# Design review of a minibinder against an Acidovorax nucleotidyl transferase domain protein

The starting design was a largely helical, 93-residue minibinder that lay with its short N-terminal strand paired to a strand of its target, a polymerase nucleotidyl transferase domain-containing protein from Acidovorax. The structures and outcomes described here are all predictions, with no affinity measurements behind them.

Target sequence: MQPILAPHVRTFVDCLTDLPVQPSSVWLIGSQASGRAQAGSDTDLLVFGPPGLIDAIRATLSQPHGIDCMVLVNGDDFEDPWQEKGGSLSRWRWALKSATEAQYEGNKFIADEPGGSLGQFETRQERAIRIWSS

Starting design: QTRVVSVEEKIAEPEFQRSLDDREKAFFARVNGVVDRFRRAVRDGASAGTLLALLDEIEALVNGHNLNRLVEEPDLRRAYTGFVRNQRRRVRQ

Backbone model:
Amino acid sequence: MQPILAPHVRTFVDCLTDLPVQPSSVWLIGSQASGRAQAGSDTDLLVFGPPGLIDAIRATLSQPHGIDCMVLVNGDDFEDPWQEKGGSLSRWRWALKSATEAQYEGNKFIADEPGGSLGQFETRQERAIRIWSS
Amino acid sequence: QTRVVSVEEKIAEPEFQRSLDDREKAFFARVNGVVDRFRRAVRDGASAGTLLALLDEIEALVNGHNLNRLVEEPDLRRAYTGFVRNQRRRVRQ
């Protein structure tokens, strides 16, 4: 079942698909895909595509409000076009369940305000949903 | 399916260690060594000046390296900078 996208997310996906270098797929990830979203939650996207896609995005688009976007830059690593942020499919343990659904390990950092430690990561299985494909 | 792992435990995981290049291994060994020295200094009642100098060393290490792993996982950098900030606040109380 395809999720209902907020208008600004739909507009951004349309912008991605109109680039001279097109994505191959766009996936909804994070709290929106897992059904944990709260009011004010950002929308997290993972974008697959050919080499040069991230450069086309940087050259043509501005960072959208309320959307965190990461783009595959080689066969495994992905990066945010506008922020110092990234990851990789292998570290996330990305696993396709169907043409339109995947699972991965999400990590959330939790600071240790009182305890004097470096903090901790909360690791959970997360869901990804393909919302567009070429 | 939620699990909780300390930053130290995450860094110690064999899979995490295997994913690091030699510079990244050296960085984590060094910065964690200074964290351990800081914790020992606190237990031993070291002066505020000594404690702040150790915290400055941690911060200099974290800010002085442009390692791929810190770019790819900014929460790791944030763990150390948060620790420094929290401990400075406590030392200055």

Binder Arg3, Val5 and Val7 made backbone hydrogen bonds with target Thr123, Phe121 and Gly119, respectively. Beside this pairing, the target's Phe109, Leu118 and Phe121 formed a hydrophobic patch, covered by the binder's first helix (Val7, Glu8, Lys10) and sixth helix (Asp75, Leu76, Arg78, Ala79, Tyr80, Phe83). The sixth helix continued along a target loop to Pro114. Elsewhere, binder Glu15 paired with target Arg93, while binder Arg69, Glu72 and Glu73 gathered around target Arg91.

Variant 1. The mutation was glutamate 72 to histidine, in the binder's fifth helix. The glutamate had formed a salt bridge with target Arg91 but also sat near the negative charge of target Asp77. The variant outperformed the starting design in silico and became the parent sequence. His72 rested against target Asp77 and Glu79, hydrogen-bonded to Glu79 and made a backbone hydrogen bond with Gly87, while binder Asn68 gained a hydrogen bond to Asp77. Replacing an acid with a hydrogen-bonding ring probably suited this acidic stretch well enough to outweigh the lost salt bridge.

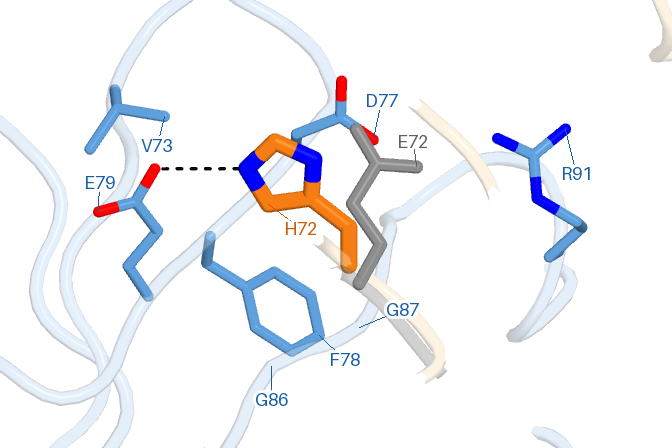
Glutamate 72 to histidine near target Asp77, Glu79, Gly87 and Arg91, with the old side chain gray, the new one orange and target residues blue. Throughout, dashed lines are the polar contacts of just the one model drawn; the text follows the consensus of the predictions, so the two can differ.

Variant 2. In the binder's sixth helix, asparagine 86 to valine replaced a residue that only grazed target Asp112 and Glu113. The variant matched the parent in silico and was not kept. Val86 lay against target Glu113 and Gly116, and binder Gln87 and Arg90 gained hydrogen bonds to that loop's backbone, but binder Ala79 lost contact with target Leu118. These changes may have cancelled out.

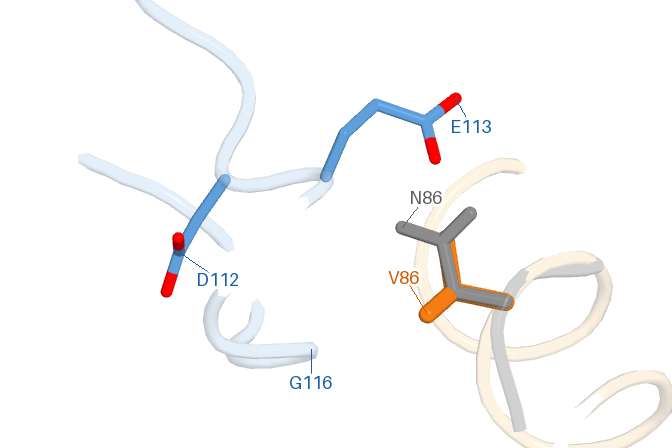
Asparagine 86 to valine, with target Asp112, Glu113 and Gly116.

Variant 3. Arginine 3 to lysine altered the binder's strand, where the arginine had formed a salt bridge with target Glu105 and leaned on Thr123, its backbone partner. Computed performance was essentially unchanged, and the parent stayed. Lys3 retained only the backbone hydrogen bond, suggesting that the main chain mattered more here than the side chain.

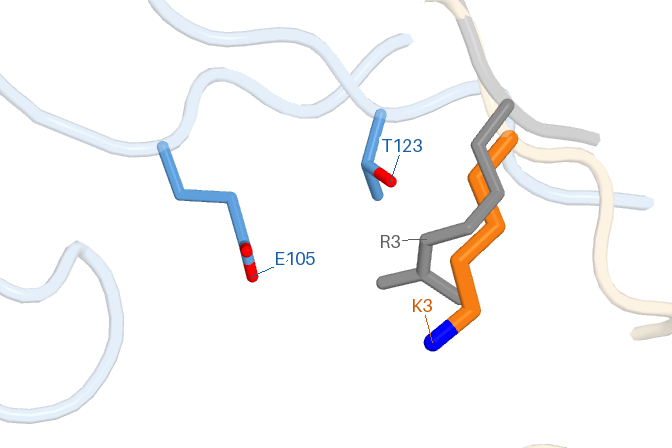
Arginine 3 to lysine, beside target Glu105 and Thr123.

Variant 4. Histidine 72 to glutamine exchanged the binder ring that engaged target Asp77 and Glu79, at a position whose backbone bonded to Gly87. This variant underperformed the parent in silico, so histidine remained. Gln72 touched only target Gly86, and the bond from binder Asn68 to target Asp77 disappeared. Being neutral and polar was apparently insufficient; the ring's shape may have helped seat the backbone against the target strand.

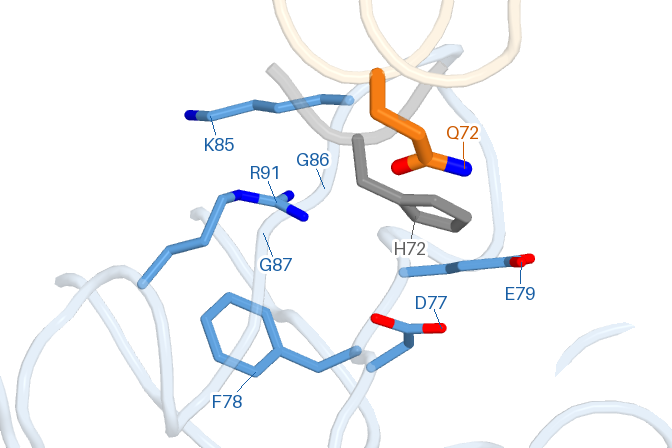
Histidine 72 to glutamine, among target Asp77, Glu79, Gly86 and Gly87.

Variant 5. Near the start of the binder's sixth helix, aspartate 75 to arginine reversed the charge of a residue nestled against target Phe109 and Phe121. The variant underperformed in silico and was dropped. Arg75 kept Phe109 but lost Phe121. Binder His72 also lost its contacts with target Asp77 and Gly87, and binder Asn68 its bond to Asp77. The longer side chain probably fitted poorly and disturbed the neighbouring helix.

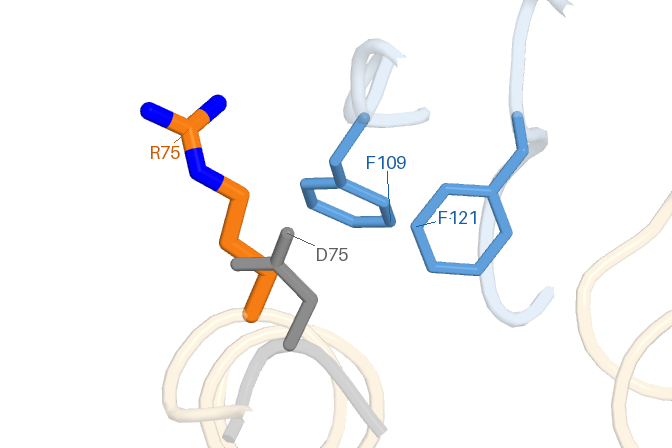
Aspartate 75 to arginine, with target Phe109 and Phe121.

Variant 6. Arginine 69 to histidine changed a residue in the binder's fifth helix that lay against target Arg91 despite their shared positive charge. The result was level with the parent in silico and was not carried forward. His69 stayed against Arg91 and hydrogen-bonded to it. Exchanging the like charge for a polar contact seemed to bring little net benefit.

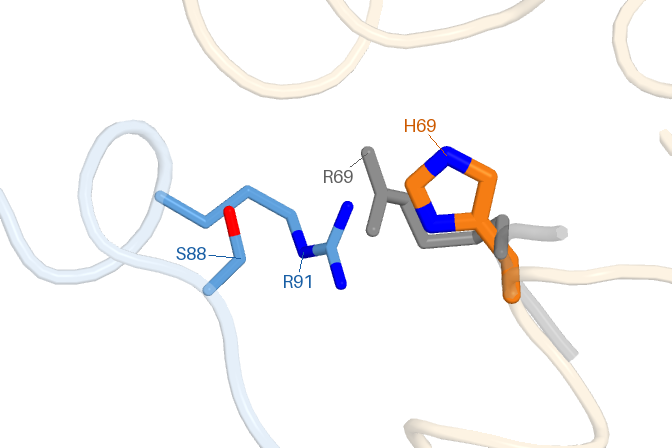
Arginine 69 to histidine, near target Ser88 and Arg91.

Variant 7. In the same binder helix, asparagine 68 to aspartate put an acid in place of the amide that hydrogen-bonded to target Asp77. In silico, the variant performed much like the parent, which was retained. Asp68 had no lasting contact with the target, and binder Phe16 lost touch with target Arg91. The Asn68 hydrogen bond therefore appeared dispensable.

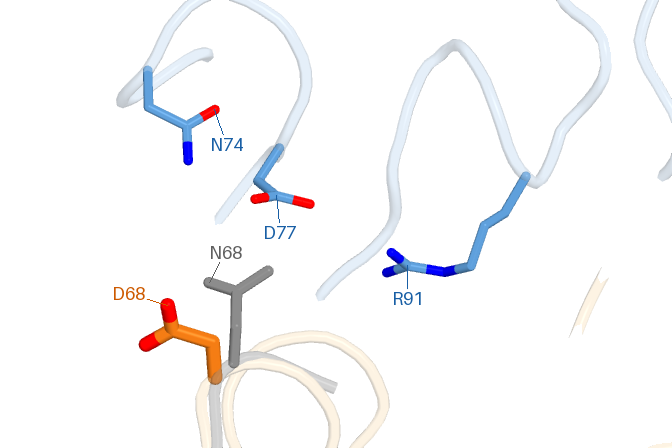
Asparagine 68 to aspartate, with target Asn74, Asp77 and Arg91.

Variant 8. Lysine 10 to glutamate reversed a charge in the binder's first helix. In the parent sequence, the lysine formed a salt bridge with target Glu105, hydrogen-bonded to Asn107 and lay along Phe121. The variant underperformed by a wide margin in silico and was discarded. No bound arrangement could be predicted reliably, so its contacts were unknown. A glutamate would probably have faced repulsion from Glu105 while giving up the lysine's polar partnerships.

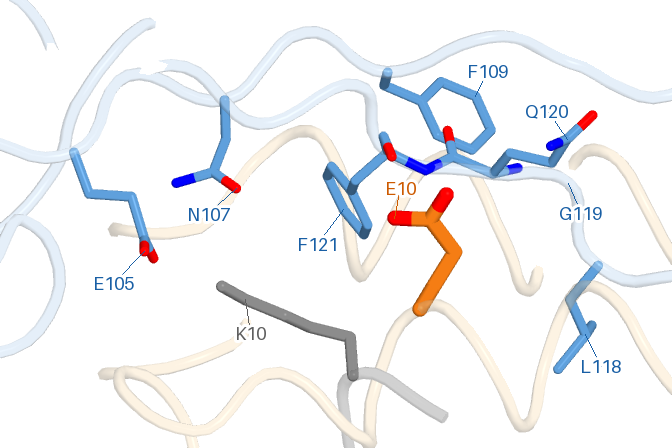
Lysine 10 to glutamate, laid onto the parent's pose, with target Glu105, Asn107 and Phe121.

Variant 9. Arginine 89 to lysine fell late in the binder's sixth helix, where the arginine only brushed target Glu113. It made no appreciable difference in silico and was not adopted. Lys89 found no consistent partner. Binder Arg78 gained a salt bridge with target Glu84, binder Lys10 came near the like charge of target Arg91, and binder Phe83 lost target Gly116. The position seemed peripheral.

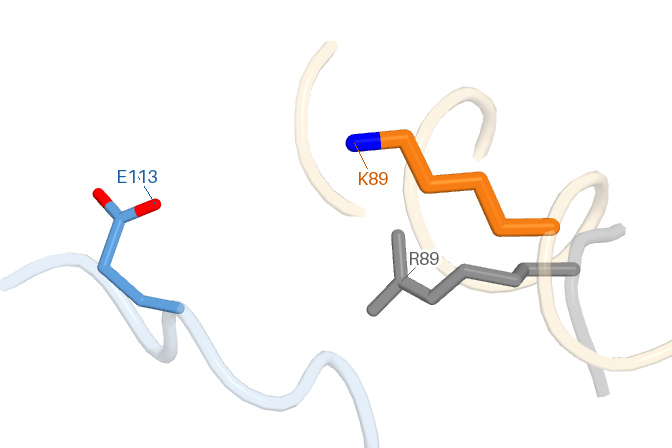
Arginine 89 to lysine, beside target Glu113.

Variant 10. Tyrosine 80 to methionine replaced a ring in the binder's sixth helix that rested on target Leu118. The variant underperformed the parent in silico, and tyrosine stayed. Met80 scarcely reached Leu118, and binder Asn68, Arg69 and His72 lost contacts with target Asp77, Arg91 and Gly87, respectively. The broad, rigid ring may have both covered the leucine and supported the fifth helix's placement.

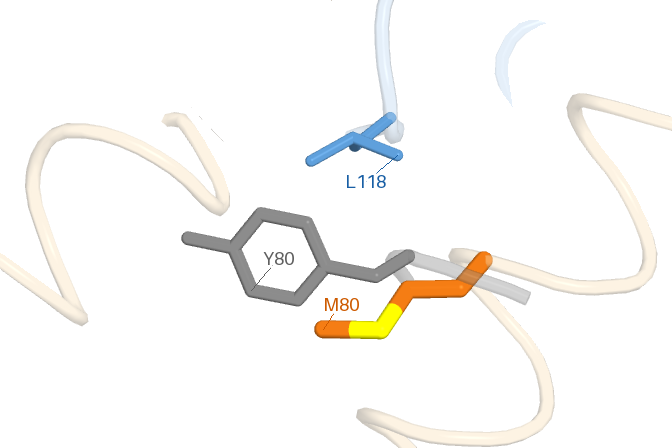
Tyrosine 80 to methionine, with target Leu118.

Variant 11. Arginine 3 to threonine shortened the binder strand residue that met target Glu105 and Thr123. Variant and parent were comparable in silico, so arginine remained. Thr3 kept the backbone bond and added a further hydrogen bond to Thr123, but the salt bridge went, and binder Arg69 no longer pressed against target Arg91. As with lysine, preserving the strand pairing appeared sufficient.

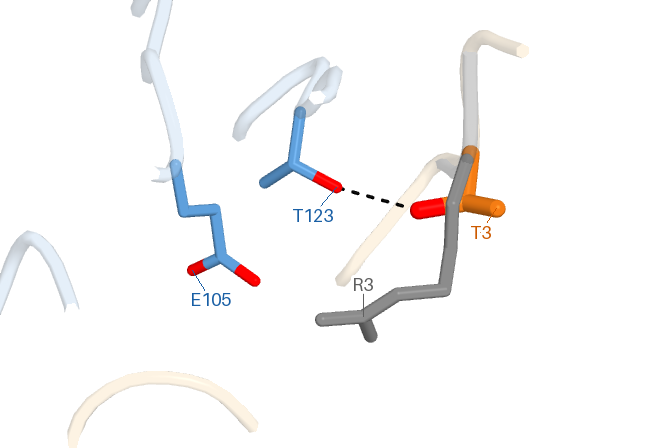
Arginine 3 to threonine, near target Glu105 and Thr123.

Variant 12. Phenylalanine 83 to leucine changed a side chain in the binder's sixth helix that spanned target Gly116, Ser117 and Leu118. The variant held even in silico and did not replace the parent. Leu83 still reached Gly116 and Leu118, so a smaller hydrophobic residue probably supplied most of the useful packing.

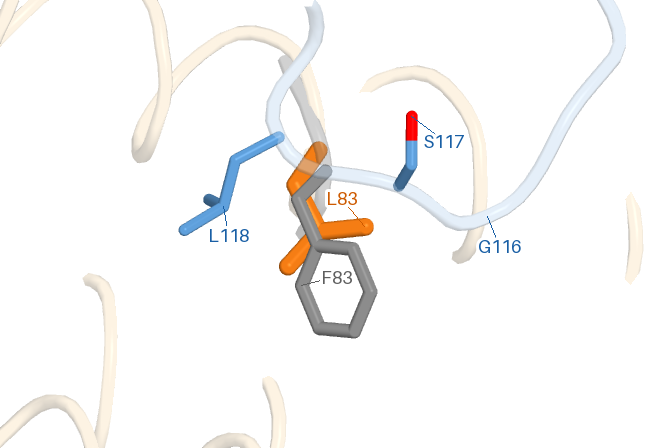
Phenylalanine 83 to leucine, with target Gly116, Ser117 and Leu118.

Variant 13. Arginine 89 to glutamine removed the charge from the binder residue that skimmed target Glu113. The computed outcome was about the same, and the parent stood. Gln89 made no persistent contact, while binder Lys10 again approached target Arg91. Together with the lysine variant, this suggested that positive charge at position 89 contributed little.

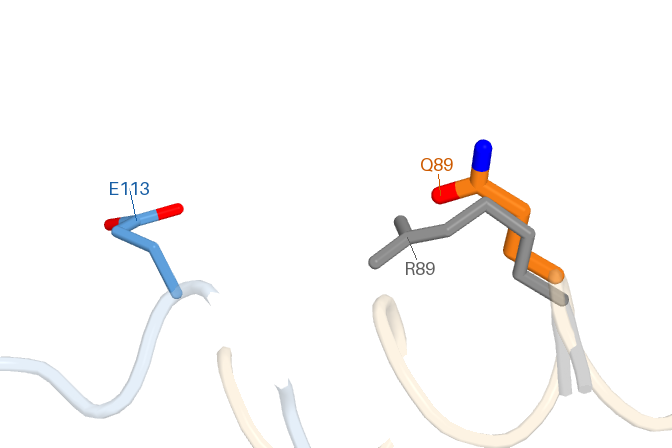
Arginine 89 to glutamine, near target Glu113.

Variant 14. Near the end of the binder's sixth helix, arginine 90 to threonine replaced a side chain that hydrogen-bonded to the backbone of target Pro114. The variant neither outperformed nor underperformed in silico and was set aside. Thr90 did not engage the target, and binder Lys10 drew near target Arg91. A bond from a flexible side chain to a loop may have been worth little.

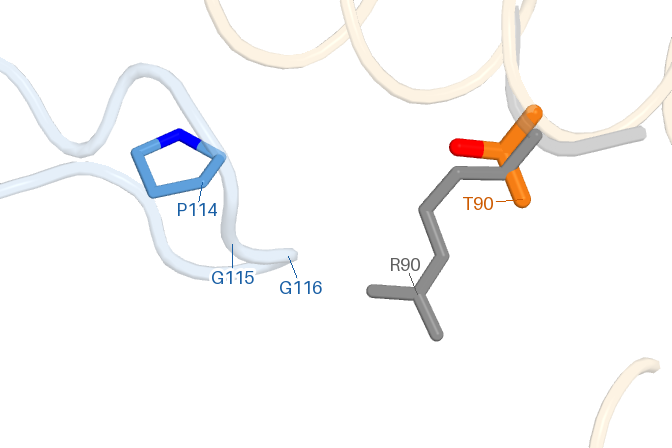
Arginine 90 to threonine, with target Pro114, Gly115 and Gly116.

Variant 15. Valine 71 to lysine introduced a charge in the binder's fifth helix, at a position with no regular target contact. It outperformed the parent in silico, and Lys71 joined His72 in the parent sequence. The lysine formed a salt bridge with target Glu79. Its length and charge probably let it exploit an acid beyond valine's reach, even though binder Phe83 lost target Gly116 and binder Lys10 moved near target Arg91.

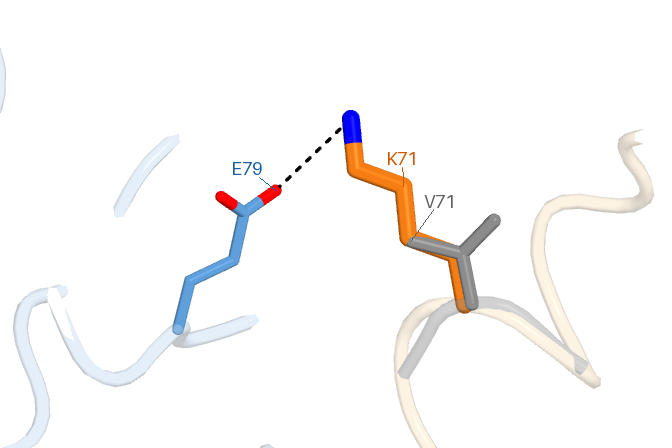
Valine 71 to lysine, beside target Glu79.

Variant 16. Threonine 2 to glutamate changed the loop residue just before the binder's strand, which had rested against target Glu122. In silico, the variant underperformed the parent and was not kept. Glu2 lay against target Arg124 and formed a salt bridge with it, but also sat near the negative Glu122. Binder Arg3 and Glu13 approached like charges on the target, binder His72 met target Lys85, and binder Lys71 and Asn68 lost their bonds to target Glu79 and Asp77. Repulsion and the wider shift probably cost more than the new bridge returned.

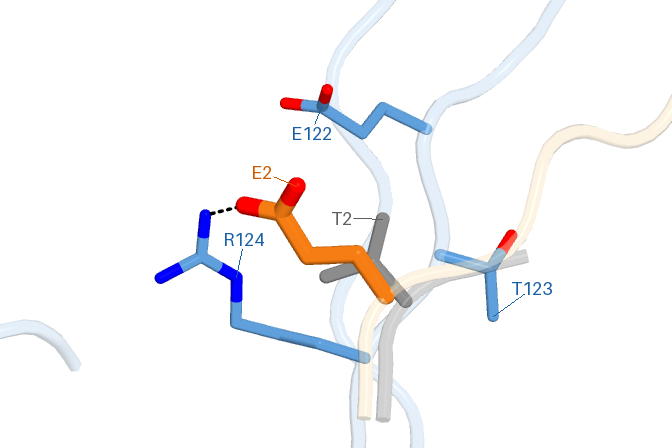
Threonine 2 to glutamate, with target Glu122, Thr123 and Arg124.

Variant 17. Arginine 69 to isoleucine put a branched hydrophobic residue where the binder's arginine had lain against target Arg91. This variant outperformed the parent in silico, and Ile69 was carried forward. It kept the Arg91 contact without the like charge. Binder Ser19 also met Arg91, and binder Lys10 was no longer close to it, although binder Glu13 neared target Glu105 and binder Asn68 lost its bond to target Asp77. Since histidine had made no difference here, the gain probably involved nonpolar packing as well as charge removal.

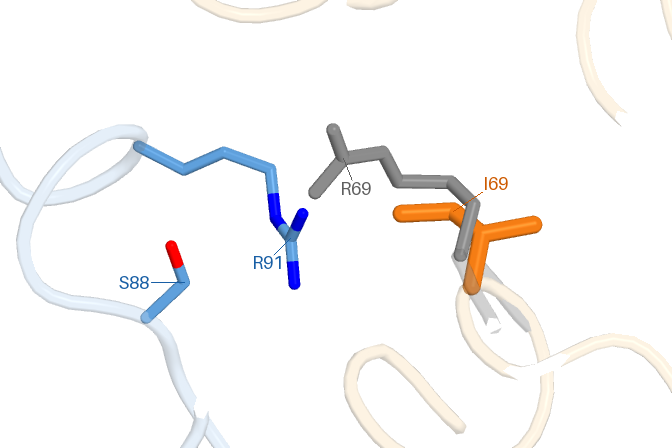
Arginine 69 to isoleucine, near target Ser88 and Arg91.

Variant 18. In the binder's first helix, valine 7 to arginine replaced a residue that touched target Phe109, Leu118, Gly119 and Phe121 and made a backbone bond with Gly119. The variant underperformed heavily in silico and was rejected. Arg7 kept the backbone bond, Leu118 and Phe121, but no longer packed against Phe109 or Gly119, and binder Asp75 and Leu76 both lost Phe121. Binder Asn68 and Arg90 regained their hydrogen bonds to target Asp77 and Pro114. A long, charged side chain probably disrupted the hydrophobic centre far more than those outlying bonds could offset.

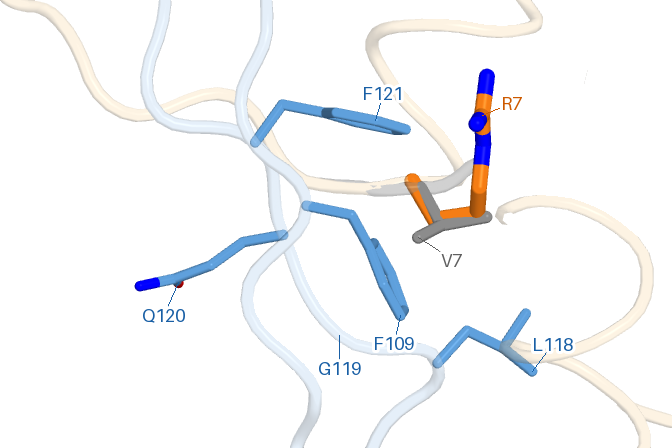
Valine 7 to arginine, among target Phe109, Leu118, Gly119 and Phe121.

The best design was variant 17, combining glutamate 72 to histidine, valine 71 to lysine and arginine 69 to isoleucine. It far outperformed the starting design in silico, and its interface was predicted with confidence. All the retained mutations lay in the binder's fifth helix.

Final design: QTRVVSVEEKIAEPEFQRSLDDREKAFFARVNGVVDRFRRAVRDGASAGTLLALLDEIEALVNGHNLNILKHEPDLRRAYTGFVRNQRRRVRQ

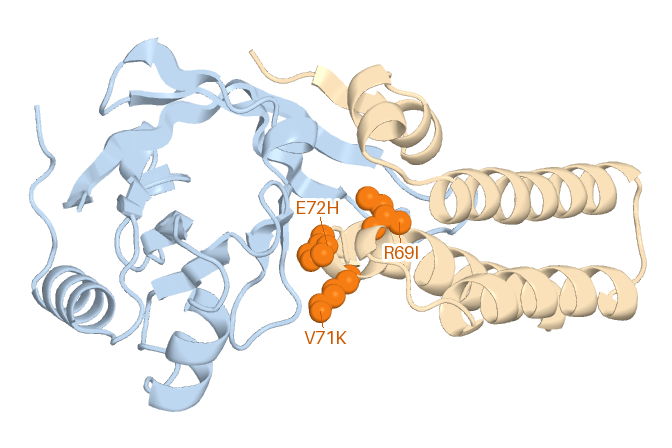
The whole final complex, with the target pale blue, the binder pale orange and side chains that differ from the start as orange spheres.

The predictions favored a binder that paired its backbone with target Gly119, Phe121 and Thr123 and closely covered the patch formed by target Phe109, Leu118 and Phe121. On the binder, that meant a compact hydrophobic residue at position 7, an aromatic ring at 80 and the short aspartate over arginine at 75. At position 10 they favored lysine, able to lie along target Phe121 while reaching Glu105 and Asn107. Each of these preferences rested on a single substitution.

On the neighbouring charged surface, predicted binding improved with histidine at binder position 72 against target Asp77 and Glu79, a long positive side chain at 71 for Glu79, and a nonpolar one at 69 against target Arg91. Binder positions 3, 68, 83, 86, 89 and 90 tolerated the replacements tried without benefiting. The predictions disfavored arginine at 7 or 75 over the hydrophobic patch, flexible substitutes for the rings at 72 and 80, and acids at 2, 10 or 72 beside the target's own acids, even where a salt bridge was also available.